# Nanobody mutations at the interface with a PhoU domain-containing protein

Target, a bacterial PhoU domain-containing protein: MYHLLNELFEGVYQGLEMAVCAVRENNQTVAQEVVAMKEEVNRRTQAELERQSHSLAQGDGARLDVLNAEFELTDKLKRIYSLSKRIAKYWL

Starting nanobody, numbered sequentially along the chain: QVQLQESGGGLVQPGGSLRLSCAASGSISSYSFLGWYRQPPGKQREWVATISKGGIEIYADSVKGRFAISRDNAKNTVYLQMNDLKPEDTAVYYCNARNTRGPSWGQGTQVTVSS

Co-folded model of the target and the binder:
Amino acid sequence: MYHLLNELFEGVYQGLEMAVCAVRENNQTVAQEVVAMKEEVNRRTQAELERQSHSLAQGDGARLDVLNAEFELTDKLKRIYSLSKRIAKYWL
Amino acid sequence: QVQLQESGGGLVQPGGSLRLSCAASGSISSYSFLGWYRQPPGKQREWVATISKGGIEIYADSVKGRFAISRDNAKNTVYLQMNDLKPEDTAVYYCNARNTRGPSWGQGTQVTVSS
């Protein structure tokens, strides 16, 4: 049920952990890996947003609160990755 | 909730173009997602395009390459540029904005593509 959103969450979480690791350990290789995650994070974000947008079009009132939360979570997760990438780029 | 008003609909021949506008009564910069939806005659409402606060744009397969969503935060306006219009694009087009409080919908603007 939450497969796409969970995949996005896990990718963003990993990116943040690696960005922290790159800073803590002065590790440029890890920083490069964080930046390299961009395309995969974007793909997961787009897939989840497509699912949510189709659901919204259907007017599923019974799940409107959950759908709204899923939209907001997706937005926040993408922003966390963008910040993680900026941190990693600063180290490069 | 923000109030949304669509404009720019009309009658156009196949292959033509239209630009829809969606004016918001307040700031759109606080809304995580802005989008366009359409309801063809006698059919269920369907998703057309979405733009996120961070600038991600996604499109339904039926409109990819022909439609472009954009926004102007200074004017509190969302746009849908529609090119190479087809009879299948005939519908009432709705603007949508979402944040933590839920969706806001416009009243719709009619687009008719006919010879």

All structures and binding outcomes described here were computed, and none was measured experimentally.

## The CDR loops around target Phe71

Step 1 changed nanobody phenylalanine 33 to histidine, threonine 50 to isoleucine and tyrosine 59 to methionine. Predicted binding was far weaker, and the starting design was kept. Binder Phe33 had rested against target Leu49, Phe71 and Asp75, Thr50 had hydrogen-bonded to target Ser53, and Tyr59 had only grazed target Glu50. Histidine is more polar than phenylalanine and isoleucine lacks a hydroxyl, so either could have been costly, but the mutant could not be placed reliably on the target.

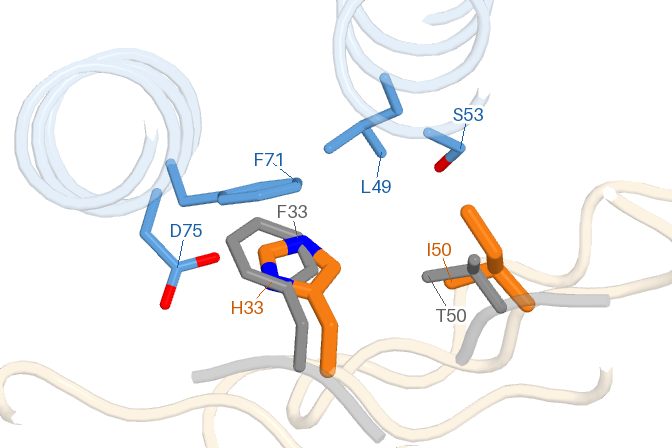
Phenylalanine 33 to histidine and threonine 50 to isoleucine near target Leu49, Ser53, Phe71 and Asp75, with old side chains gray, new ones orange and target residues blue. Here and below, any dashes link polar atoms that lie close in one sampled model; the text goes by what most predictions agree on, which may be fewer bonds.

In step 2, arginine 98 to asparagine in CDR3 outperformed the starting design in silico and became the best design so far. Arg98 had lain against target Leu56 and Phe71 and hydrogen-bonded to target Asn68. Asn98 kept only the hydrogen bond, and the backbone of binder Thr100 lost its own bond to Asn68. These losses did not explain the gain, although removing a charge from beside hydrophobic residues may have helped.

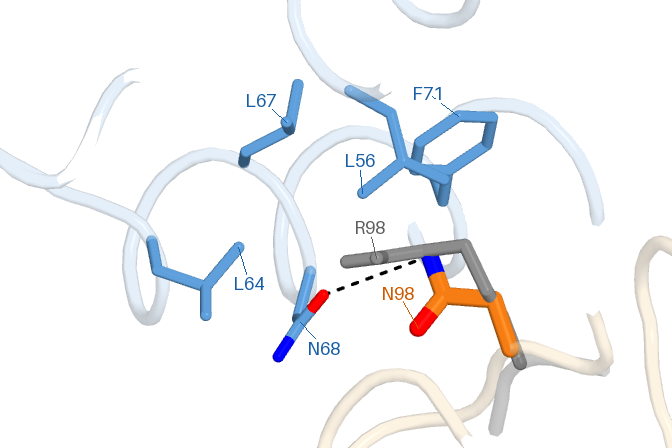
Arginine 98 to asparagine, with target Leu56, Leu64, Leu67, Asn68 and Phe71.

Step 3, asparagine 99 to aspartate, left predicted affinity essentially unchanged and was not kept. Both side chains merely brushed target Asn68 and Glu72, which probably made the added charge unimportant.

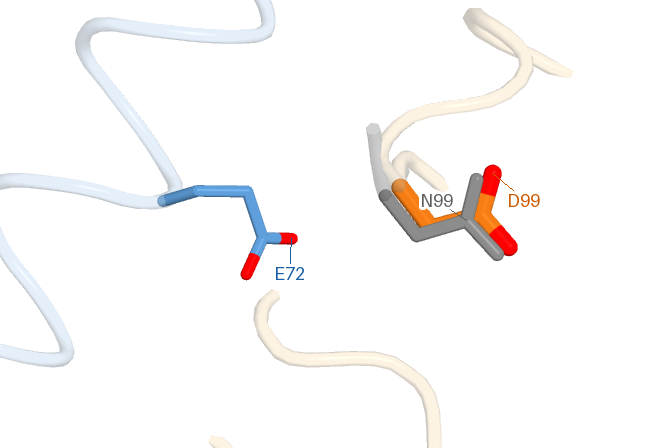
Asparagine 99 to aspartate, with target Glu72.

In step 4, phenylalanine 33 to tryptophan was predicted to diminish binding and was discarded. The larger CDR1 ring retained the contacts with target Leu49, Phe71 and Asp75, reached Thr74 and hydrogen-bonded to the Phe71 backbone. Extra contacts thus brought no benefit, perhaps because the indole crowded the site.

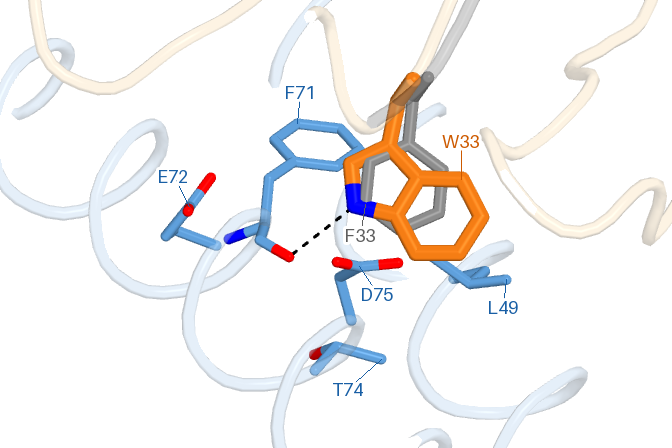
Phenylalanine 33 to tryptophan, with target Leu49, Phe71, Glu72, Thr74 and Asp75.

## The acidic patch and its surroundings

Step 5 combined serine 32 to arginine, isoleucine 56 to valine and asparagine 99 to tyrosine. Predicted affinity decreased, and the set was dropped. Binder Arg32 replaced the serine's hydrogen bonds to target Glu72 and Asp75 with salt bridges, but also approached the positive target Lys76. Val56 largely lost the isoleucine's contact with target Lys78. The binder backbone at 99 and 100 bonded to target Asn68, while Asn98 stopped doing so. Repulsion or lost contacts may have outweighed the salt bridges.

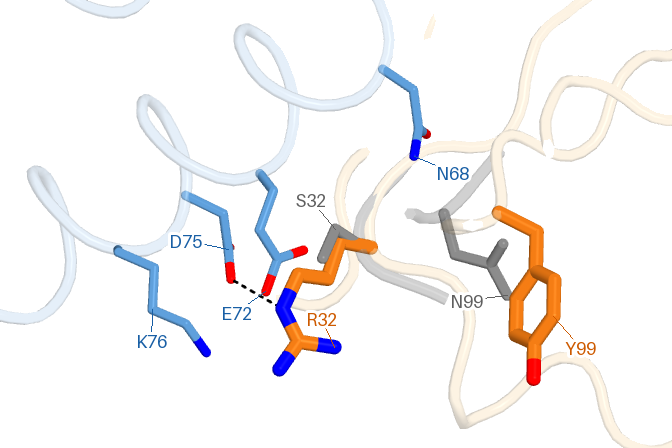
Serine 32 to arginine and asparagine 99 to tyrosine, with target Asn68, Glu72, Asp75 and Lys76.

Step 6 introduced serine 32 to aspartate, asparagine 96 to proline and asparagine 98 to methionine. The variant underperformed in silico and was set aside. Binder Asp32 put a negative charge beside target Glu72 and Asp75, where serine had formed hydrogen bonds. Met98 exchanged the bond to target Asn68 for contact with Leu56 and Leu64, and position 96 still only skimmed Leu56. Binder Arg45 also lost its bond to the target Ala57 backbone. Charge repulsion was a plausible cause, but was not tested alone.

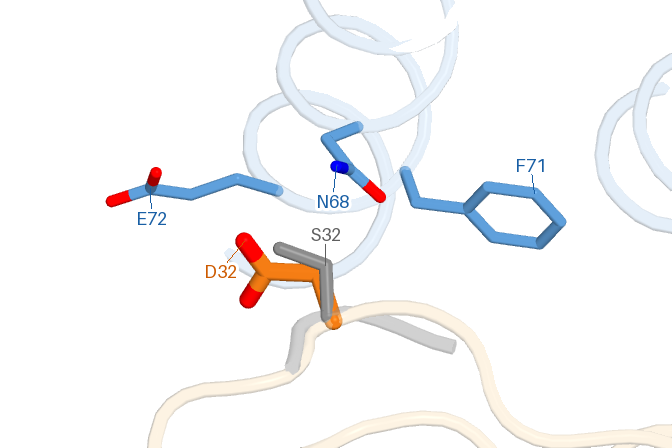
Serine 32 to aspartate, with target Asn68, Phe71 and Glu72 and the old binder laid onto the new pose.

Step 7 changed phenylalanine 33 to valine, threonine 100 to serine and proline 103 to glutamine. Predicted binding was stronger, making this the best design so far. Binder Val33 retained contact with target Phe71 but gave up Leu49 and Asp75. Ser100 no longer rested on target Glu72, and Gln103 stayed against Leu64 while leaving Leu56. Binder Asn98 lost its bond to target Asn68, but Ser32 gained one, and Ser52 bonded to target Asp75. Smaller side chains at 33 and 100 may have let these polar groups settle closer, although no single mutation could be credited.

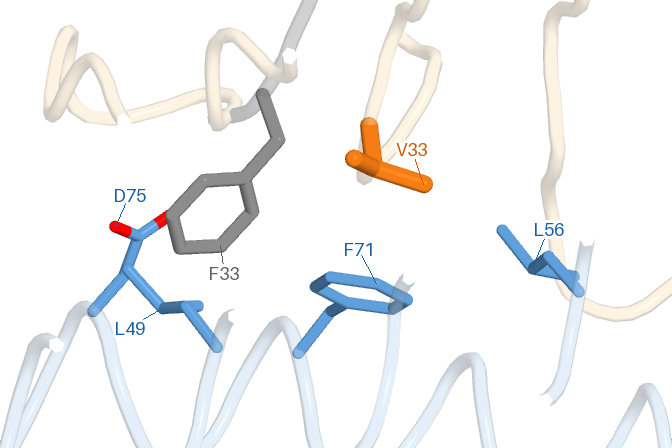
Phenylalanine 33 to valine, with target Leu49, Leu56, Phe71 and Asp75.

Step 8 brought together serine 52 to lysine, serine 100 to tyrosine and glycine 102 to alanine. Predicted affinity decreased sharply, and none was retained. Binder Lys52 turned the hydrogen bond with target Asp75 into a salt bridge, and Ala102, like the glycine, made little contact. Tyr100 spread over target Phe71, Glu72 and Asp75 and hydrogen-bonded to Asp75, while binder Ser32 lost its bonds to Asn68 and Glu72. The bulky ring may have displaced CDR1 from this patch.

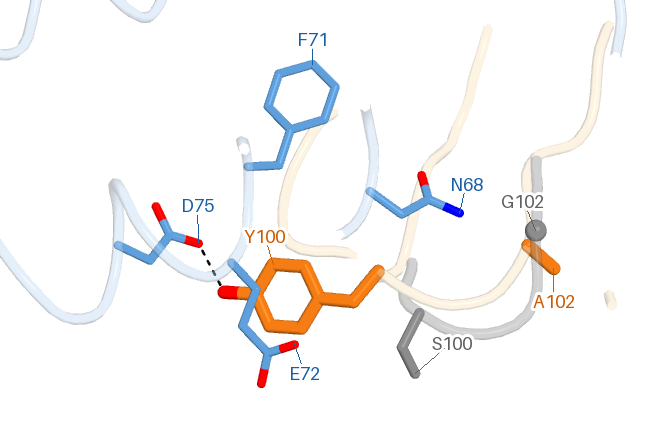
Serine 100 to tyrosine and glycine 102 to alanine, with target Asn68, Phe71, Glu72 and Asp75 and the old binder laid onto the new pose.

## CDR2, the Gln46 helix and neighboring loop positions

Step 9 changed tyrosine 31 to phenylalanine, isoleucine 56 to methionine and asparagine 99 to threonine. Together these were predicted to boost binding, and the variant became the best design so far. Binder position 31 had no lasting target contact before or after. Ile56 had touched target Leu49 and Lys78, whereas the longer, flexible Met56 lay along Asn42, Thr45 and Gln46. The Thr99 backbone bonded to target Asn68, and binder Lys53 switched its salt bridge from target Glu72 to Asp75, which lost its bond to binder Ser52. The methionine's fit along the helix may have contributed, but was not isolated.

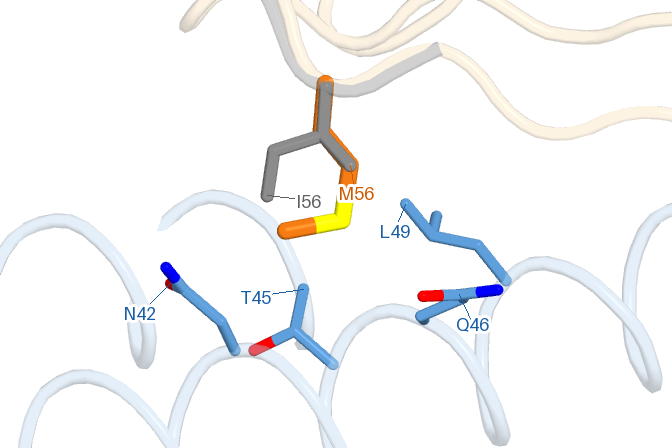
Isoleucine 56 to methionine, with target Asn42, Thr45, Gln46 and Leu49 and the old binder laid onto the new pose.

In step 10, serine 30 to aspartate, glutamate 57 to threonine and arginine 101 to glutamine performed about as well as the best design so far in silico and were not adopted. None of the original residues engaged the target consistently. Binder Asp30 remained clear of it, while Thr57 and Gln101 only grazed target Gln46 and Asn68, respectively.

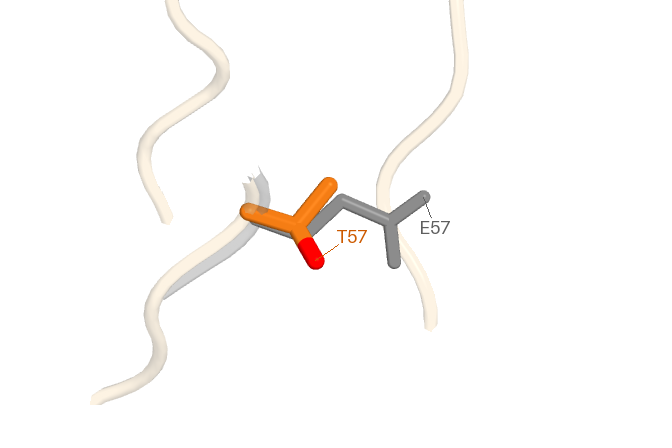
Glutamate 57 to threonine, with no target residue close enough to be drawn.

Step 11, methionine 56 to tryptophan, gave weaker predicted binding, so methionine stayed. The indole still touched target Asn42 and Gln46 but traded Thr45 for Lys78. A broad, rigid ring probably followed this surface less well than a flexible chain.

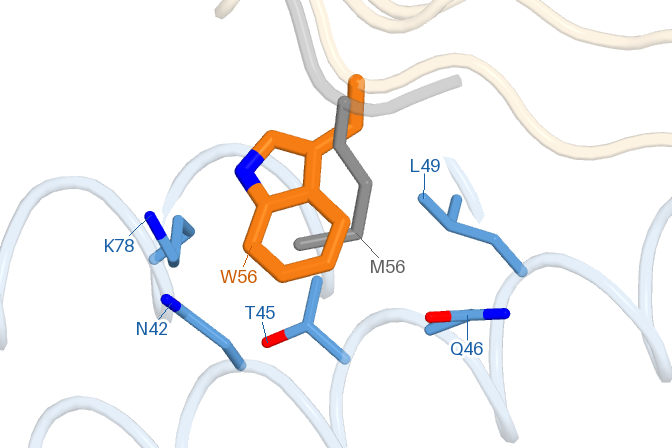
Methionine 56 to tryptophan, with target Asn42, Thr45, Gln46, Leu49 and Lys78.

Step 12 combined isoleucine 58 to phenylalanine, threonine 99 to leucine and serine 100 to asparagine. It underperformed by a wide margin in silico and was rejected. Binder Phe58 kept the isoleucine's contacts with target Gln46 and Leu49 but lost Glu50. Both Leu99 and Asn100 bonded to target Asn68 through their backbones. Elsewhere, binder Lys53 lost its salt bridge to Asp75, Met56 its contact with Gln46, and Asn98 its bond to Glu72. Such scattered losses suggested that the larger side chains had disturbed the seating of both CDR2 and CDR3.

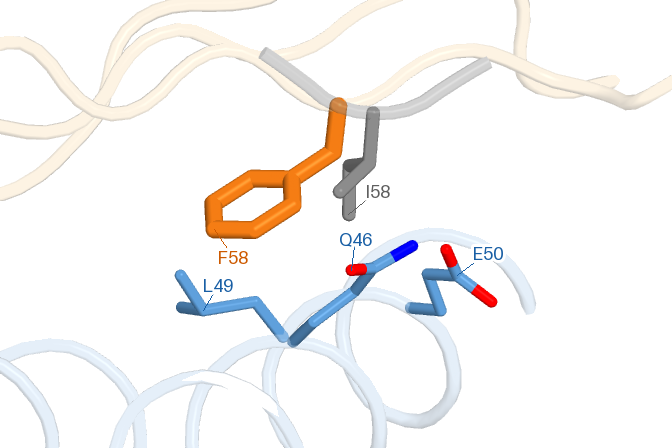
Isoleucine 58 to phenylalanine, with target Gln46, Leu49 and Glu50.

## The rim of the interface

Step 13 changed serine 30 to aspartate, serine 52 to alanine and arginine 101 to glutamine. Predicted affinity held steady, and the best design so far remained in place. Binder positions 30 and 101 stayed off the target, and position 52 only brushed target Leu49 either way. The Ser52 hydroxyl, no longer bonded to target Asp75, appeared dispensable.

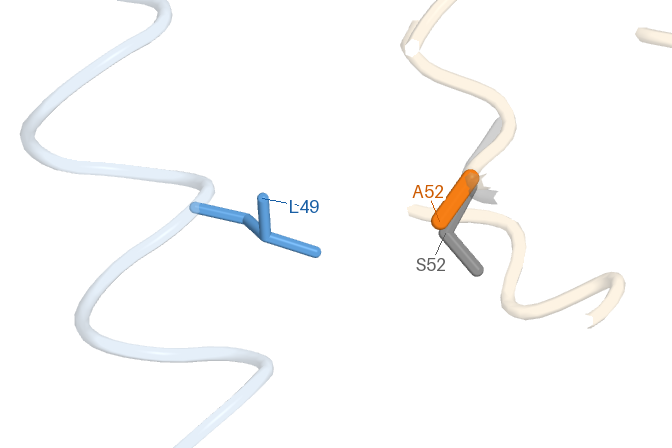
Serine 52 to alanine, with target Leu49.

In step 14, leucine 34 to valine made no appreciable difference to predicted binding and was not kept. Neither hydrophobic side chain at this CDR1 position held any persistent contact with the target.

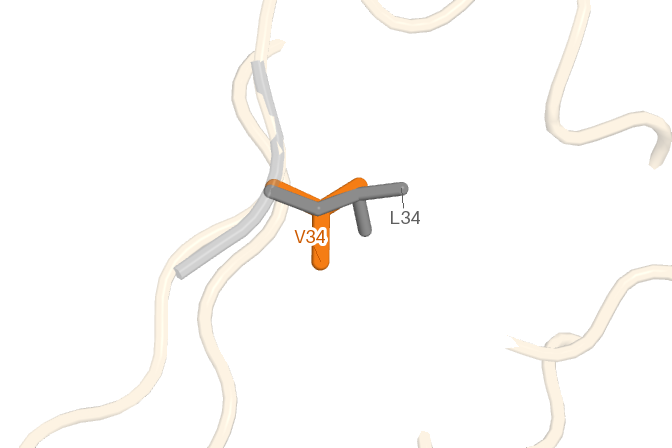
Leucine 34 to valine, with no target residue close enough to be drawn.

Step 15 tested arginine 101 to glutamine alone, which matched the best design so far in silico without replacing it. Arg101 had lacked a stable partner, and Gln101 only skimmed target Asn68. A new bond from the binder Ser100 backbone to target Glu72 brought no evident gain.

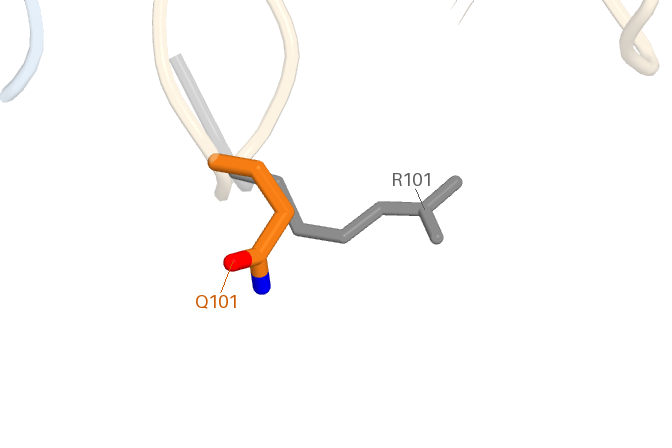
Arginine 101 to glutamine, with no target residue close enough to be drawn.

Step 16 combined serine 52 to alanine, glycine 54 to serine and arginine 101 to glutamine. Predicted binding was about the same, and the mutations were not carried forward. Binder Ala52, Ser54 and Gln101 made only glancing contact with target Leu49, Lys78 and Asn68, respectively, probably too little to matter.

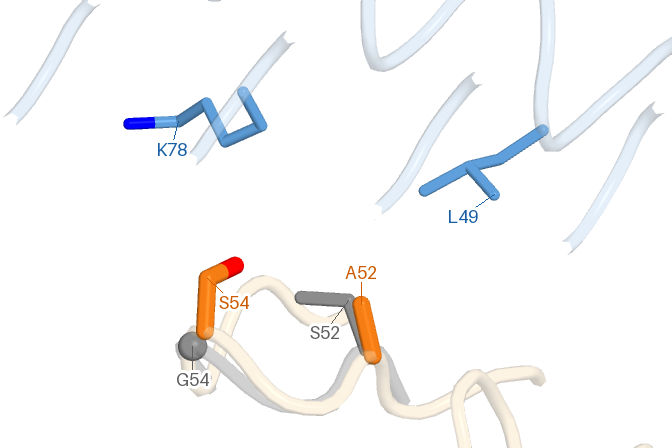
Serine 52 to alanine and glycine 54 to serine, with target Leu49 and Lys78.

## The interface as a whole

The best design overall came from step 9 and carried the mutations of steps 2, 7 and 9. Its interface was modelled with confidence, and its predicted binding was far stronger than that of the starting nanobody.

Final nanobody: QVQLQESGGGLVQPGGSLRLSCAASGSISSFSVLGWYRQPPGKQREWVATISKGGMEIYADSVKGRFAISRDNAKNTVYLQMNDLKPEDTAVYYCNANTSRGQSWGQGTQVTVSS

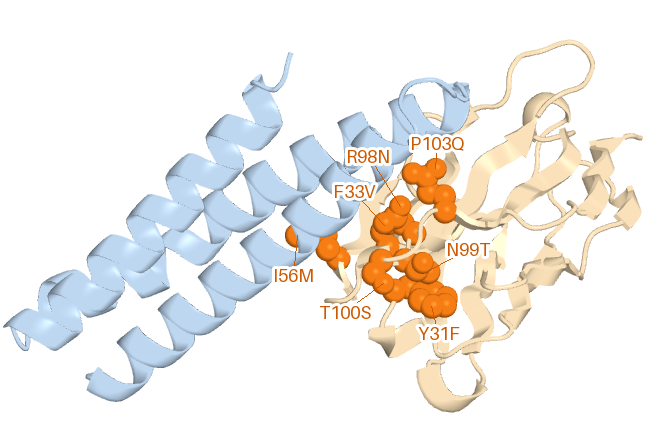
The final complex, with the target pale blue, the binder pale orange and side chains that differ from the start as orange spheres.

The predictions favored compact residues around target Asn68, Phe71, Glu72 and Asp75: neutral, polar binder Ser32 and Asn98 for hydrogen bonds, and hydrophobic Val33 against Phe71. The Thr99 backbone bonded to Asn68, Lys53 paired with Asp75, and Gln103 bonded to the target Leu64 backbone. Along target Asn42 to Glu50, flexible Met56 and aliphatic Ile58 were favored, with the Thr50 hydroxyl bonding to target Ser53. Framework Tyr37, Trp47 and Trp105 covered the stretch from target Glu50 to Ala57, and Arg45 bonded to the Ala57 backbone, although these were never varied.

The predictions argued against tryptophan at binder positions 33 and 56. Less certainly, since the mutations came in groups, they disfavored either charge at 32, phenylalanine at 58 and larger residues at 100. The substitutions tried at peripheral positions 30, 34, 54, 57 and 101 mattered little. Overall, they favored side chains of modest bulk that preserved neighboring interactions over larger ones that added contacts of their own.